The target is the mycothiol-dependent maleylpyruvate isomerase metal-binding domain-containing protein from Actinomycetes.

Target sequence: MDRSQLWDHIHAERAALASTLAGLDPADWAHDTLCPGWTVHDVAAHVISTPQIGWRQMPGMLARNAGRGYNTMIFREVKRLGARETRESILADFERHATSRHHVPTTTSVEPLIDALLHHQDILRPLGLRHPMAPAAAALAAERVRRLAPLMGTGRLVRSIRLVATDVDWARGSGPAVRGPVQELLMLASGRAPDPELVEGDGLALVPPRPRG

Starting minibinder: DEDEEDLQDRLVEKHGSLMFAAIFKAASNGDEKDLEELFDRFDNGEISIEGLHQILLRKLKAA

All structures and binding outcomes here were computed from models of the complex, not measured.

## Step 1: G16S/S28Y

In the binder's first helix, G16 grazed target T106 and S28 lay against target A66. The pair was predicted to destabilize the complex greatly and was dropped. No reliable pose emerged. One or both sites may lack room for a larger side chain.

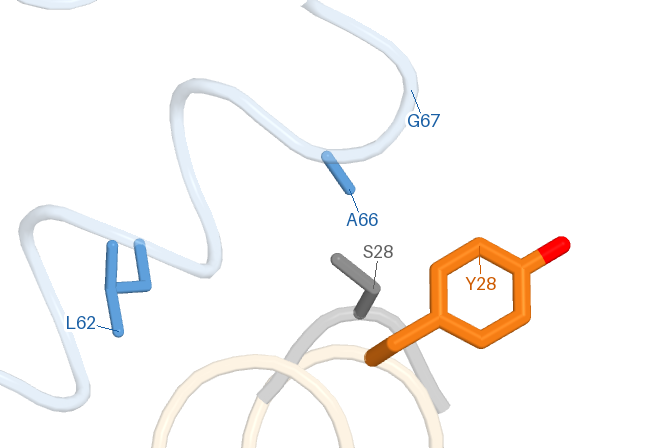
S28Y near target L62, A66 and G67, with the old side chain gray, the new one orange and target residues blue. Throughout, dashed lines are the polar contacts of just the one model drawn; some don't hold up in repeat predictions, and the text doesn't count them.

## Step 2: Q8H/V12A

Also in helix 1, Q8 brushed target H103 and P105, while V12 rested on target T106, T107 and T108. The calculation favored this variant, which became the best design so far. H8 packed on P105 and hydrogen-bonded to its backbone, A12 kept T107 and T108, and binder F24 gained target M73. The smaller alanine may have let the helix settle against this loop, though either change could account for the gain.

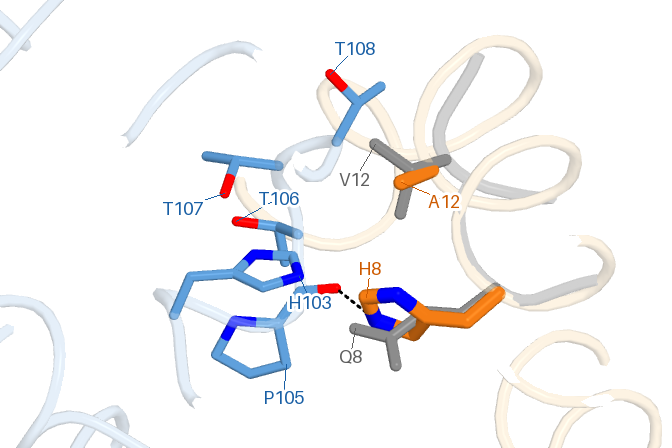
Q8H and V12A beside target H103 and P105 to T108.

## Step 3: D6E/A12V/L35F

D6 formed a salt bridge with target R3, A12 sat on the target's threonine loop, and L35 in helix 2 touched target P59. The variant was far inferior by the score and had no dependable pose. All three changes added bulk, so crowding is plausible, although valine had fitted at position 12 in the starting design.

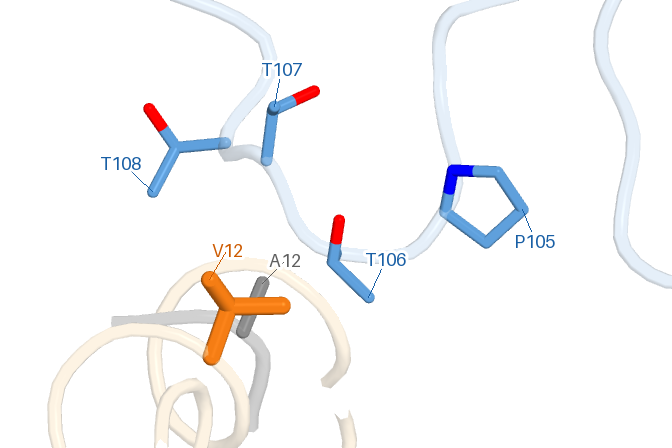
A12V beside target P105 to T108.

## Step 4: E5K/D6E/E32L

E5 paired with target R3 and R101, D6 with R3, and E32 in helix 2 lay on target P59. These changes were predicted to diminish binding and were not kept. K5 still touched R3 but lost the salt bridges, and E6 made no lasting contact. L32 reached target A63, and new salt bridges formed elsewhere, but these apparently did not offset placing a positive charge beside arginines.

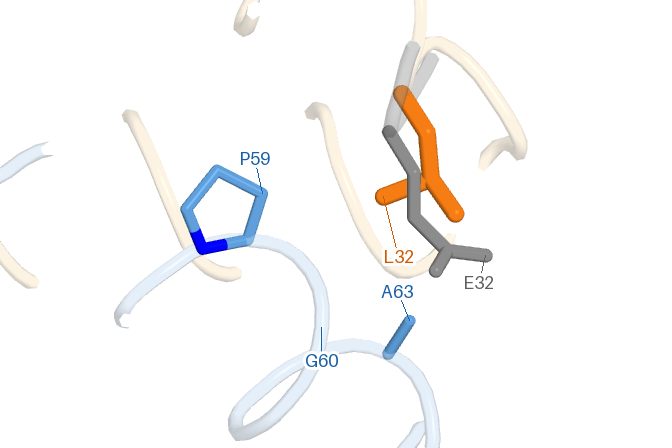
E32L near target P59, G60 and A63.

## Step 5: I23K/F24M

In helix 1, I23 packed against target W55, M58 and L62, and F24 against target L62, N65 and M73. The calculation strongly disfavored the pair and gave no trustworthy pose. Lysine would put a charge into a largely nonpolar patch, a likely cost, while methionine would give up the broad aromatic face.

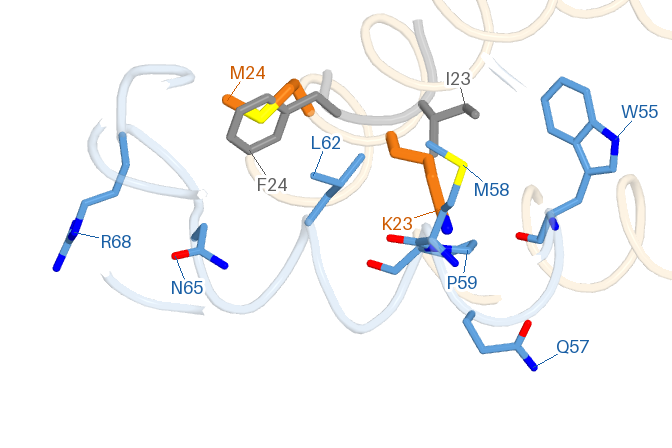
I23K and F24M laid onto the earlier design's pose, near target W55, M58, L62 and N65.

## Step 6: E32S/L35V

Binder E32 and L35 both rested on target P59. The variant was inferior by the score. S32 and V35 only skimmed the proline, suggesting that these shorter side chains could not span the gap from helix 2.

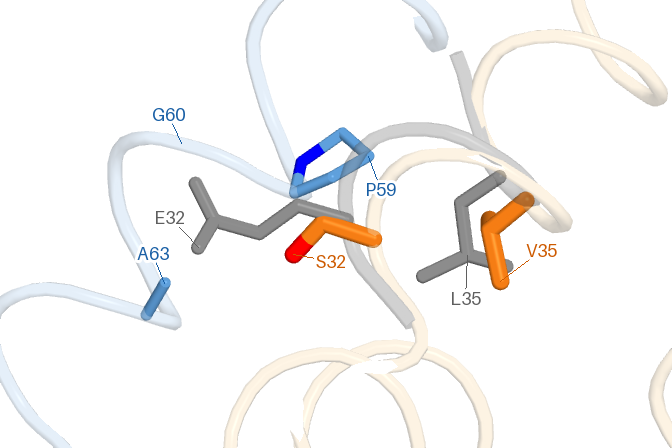
E32S and L35V near target P59, G60 and A63.

## Step 7: D9N/I23M

D9 in helix 1 formed a salt bridge with target R3, packed on target T108 and S109, and hydrogen-bonded to the side chain and backbone of S109. I23 sat on target W55, M58 and L62. A large drop in binding was predicted. Neutral N9 preserved the hydrogen bonds but not the salt bridge, M23 lost L62, and binder A27 left target P59. Both charge and fit may have mattered, despite new hydrogen bonds from binder E2 and E5.

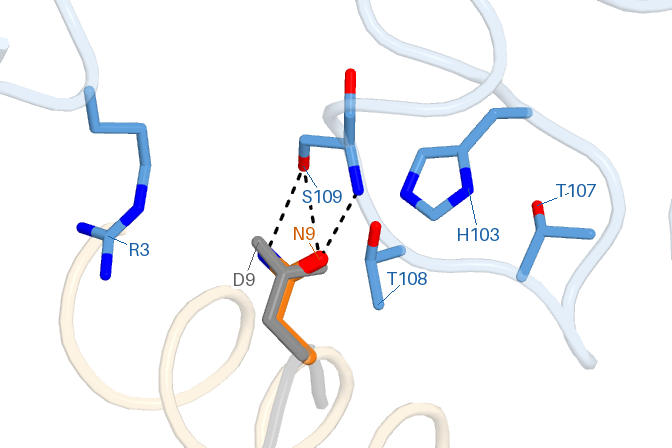
D9N among target R3, H103 and T107 to S109.

## Step 8: E5K/F20R/I23M

E5 paired with target R3 and R101. F20 in helix 1 nestled among target M58, L62, Y70, M73 and T106, next to I23 on the same patch. The combination was predicted to destabilize the complex severely, and no convincing pose was found. Arginine in that mostly hydrophobic pocket is a likely cause, but the other changes had also appeared in disfavored variants.

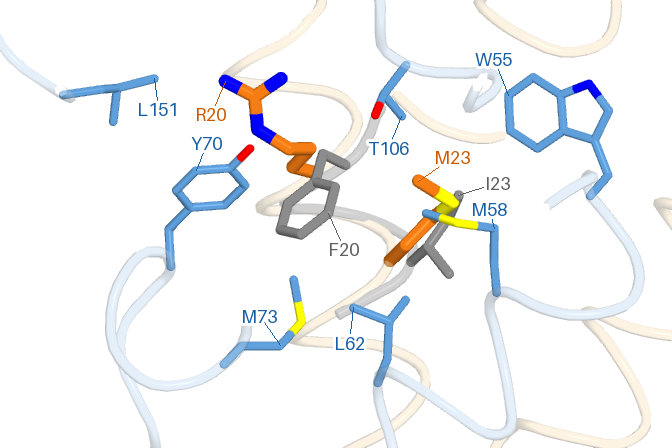
F20R and I23M near target W55, M58, L62, Y70 and M73.

## Step 9: D6Q/G16E/A27I

D6 paired with target R3, G16 lightly met target T106, and A27 in helix 1 fitted against target P59, L62 and A63. The result was much inferior by the score. E16 gained a salt bridge with target R144, but Q6 lost its own and I27 retained only P59. Binder F24 and S28 also lost contacts, as though the branched isoleucine had pushed this end of the helix away.

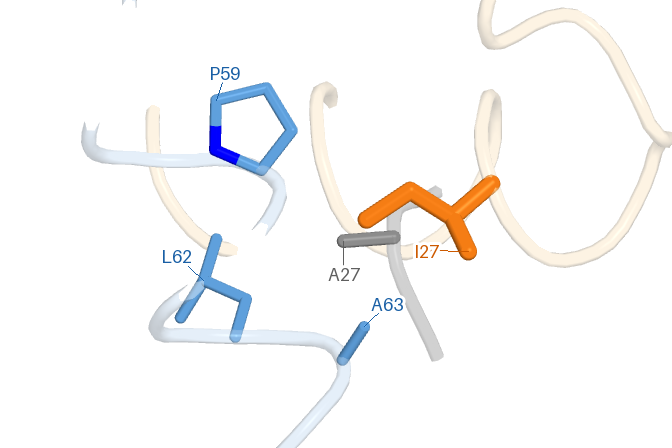
A27I against target P59, L62 and A63.

## Step 10: M19T/E36L/F42Y

M19 in helix 1 grazed target T106. In helix 2, E36 lay on target P59 and F42 on target W55. The changes were predicted to boost binding, and all were carried into the new best design so far. T19 and Y42 kept their predecessors' contacts, while L36 covered target R56 as well as P59. Leucine may suit the proline ring and the arginine's nonpolar stem better than glutamate, though it was not tested alone.

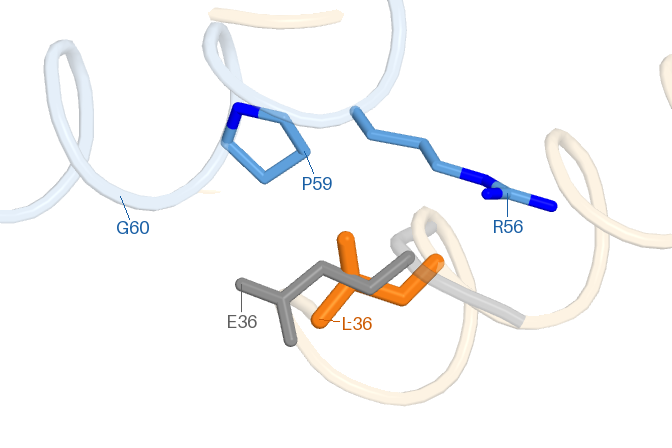
E36L beside target R56, P59 and G60.

## Step 11: E5D/F20I/A27L

E5 bridged to target R3 and R101, F20 filled the pocket around target M58 and Y70, and A27 met target P59, L62 and A63. The calculation heavily disfavored this set. D5 lost the salt bridges, probably for lack of reach. I20 held only target L62 and T106, apparently underfilling the pocket. L27 kept alanine's contacts, but binder I23 and F24 each lost some packing.

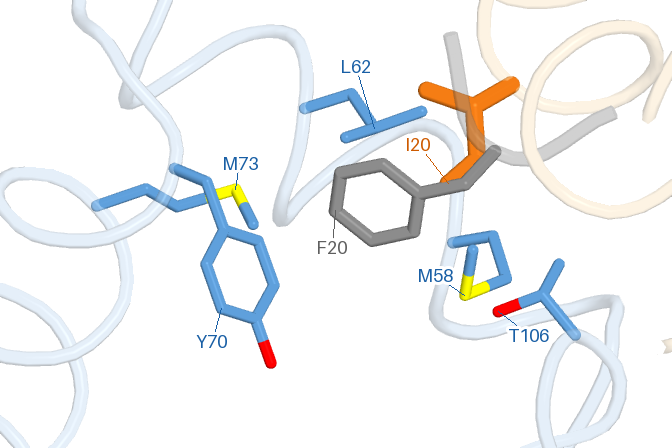
F20I among target M58, L62, Y70, M73 and T106.

## Step 12: E32R/L35F

E32 touched target P59 and A63, and L35 packed on P59. The pair was predicted to destabilize the complex. R32 kept the same partners, but F35 made only glancing contact with P59. Since the smaller valine had also lost this packing, leucine's shape may matter more than bulk.

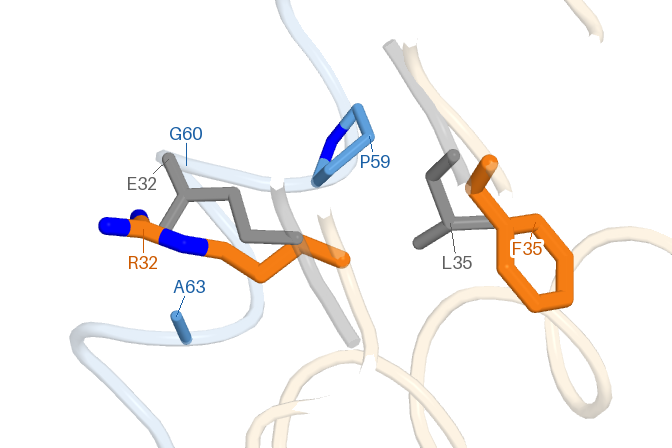
E32R and L35F near target P59, G60 and A63.

## Step 13: D9E/F20N/F24I

D9 linked target R3 and S109, while F20 and F24 covered the patch around target L62 and M73. Predicted binding diminished sharply. E9 kept the S109 hydrogen bonds but lost the R3 salt bridge despite its charge. N20 touched only target T106, with a hydrogen bond, and I24 only L62. Losing both rings probably left the hydrophobic patch poorly covered.

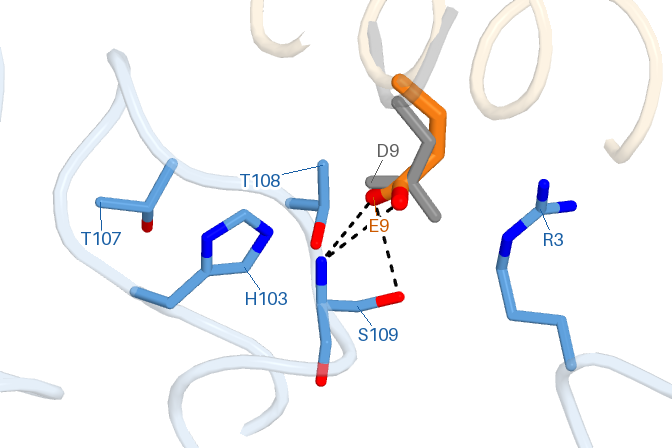
D9E among target R3, H103 and T107 to S109.

## Step 14: E2N/T19L/F39W

E2 lay against target R3, T19 brushed target T106, and F39 in helix 2 packed on target W55, R56 and P59. This variant scored as far inferior, with no credible pose. Tryptophan may be too large for the phenylalanine's site, but without a pose the cause remains open.

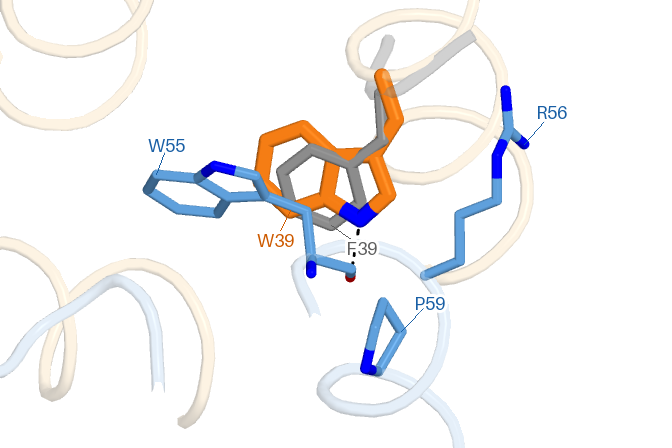
F39W beside target W55, R56 and P59.

## Step 15: F24Y/H53K

F24 packed on target L62, N65 and M73, and H53 in helix 3 skimmed target W55. The pair was strongly disfavored by the calculation. Y24 kept its packing and added hydrogen bonds to the backbone of target N65 and R68. K53 packed on W55, while binder L56 lost it. These contacts do not explain so large a decline.

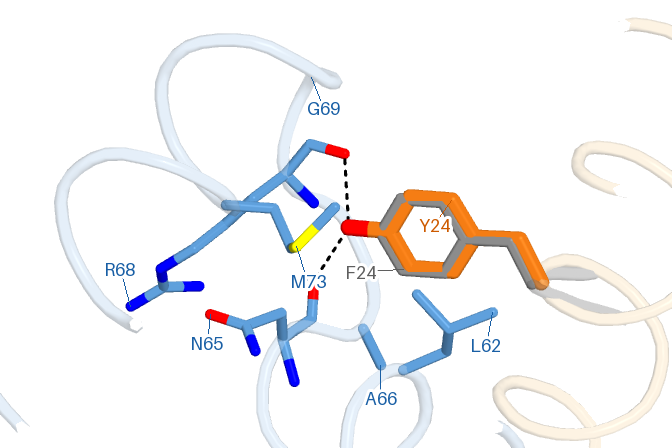
F24Y near target L62, N65, R68 and M73.

## Step 16: A27K/L52F

A27 sat against target P59, L62 and A63, and L52 in helix 3 against target W55. The changes were predicted to diminish binding greatly, leaving no reliable pose. A long, charged lysine probably fits alanine's snug site poorly, though F52 may have contributed.

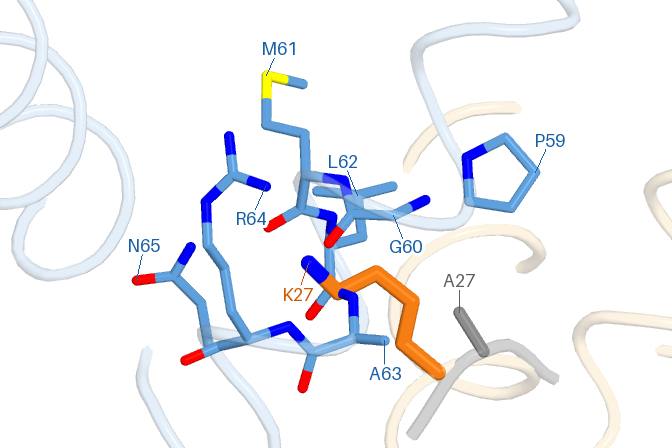
A27K laid onto the earlier design's pose, beside target P59 to N65.

## The final design

The best design overall came from step 10 and carried Q8H/V12A/M19T/E36L/F42Y. It was far superior to the start by the score, with a confidently predicted interface. That model also showed binder E13 pairing with target R144 and R147, and binder I49 packing on target W55.

Final sequence: DEDEEDLHDRLAEKHGSLTFAAIFKAASNGDEKDLLELFDRYDNGEISIEGLHQILLRKLKAA

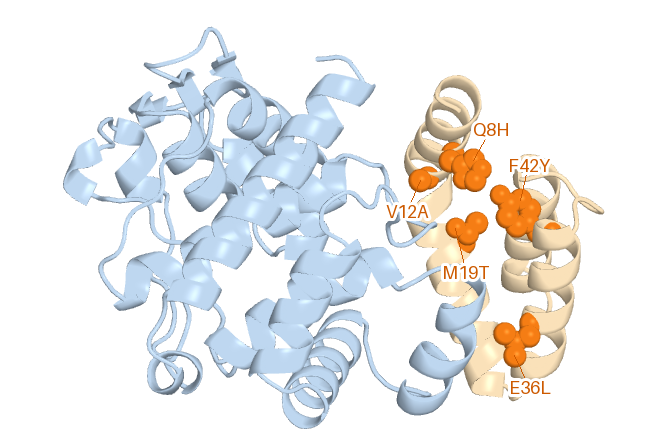
The final complex, with the target pale blue, the binder pale orange and side chains that differ from the start as orange spheres.

## What the target wants

The predictions favor nonpolar coverage of target W55, M58, P59, L62, Y70 and M73. On binder helix 1, that means phenylalanine at 20 and 24, isoleucine at 23 and a small alanine at 27. Helix 2 adds L35, L36, F39 and Y42 around target W55, R56 and P59, and helix 3 adds aliphatic side chains against W55.

They also favor acids of the right length facing the target's arginines: binder E5, D6 and D9 near R3, with E5 also reaching R101 and D9 hydrogen-bonding to S109. Binder H8 and A12 were favored together beside the target's P105 to T108 loop.

Variants fared worse when they put charged or polar residues at binder 20 or 23, enlarged 27, resized 35, or altered the acids near target R3. Extra hydrogen bonds or salt bridges did not rescue them. Because changes always came in groups, each single-position preference is an inference.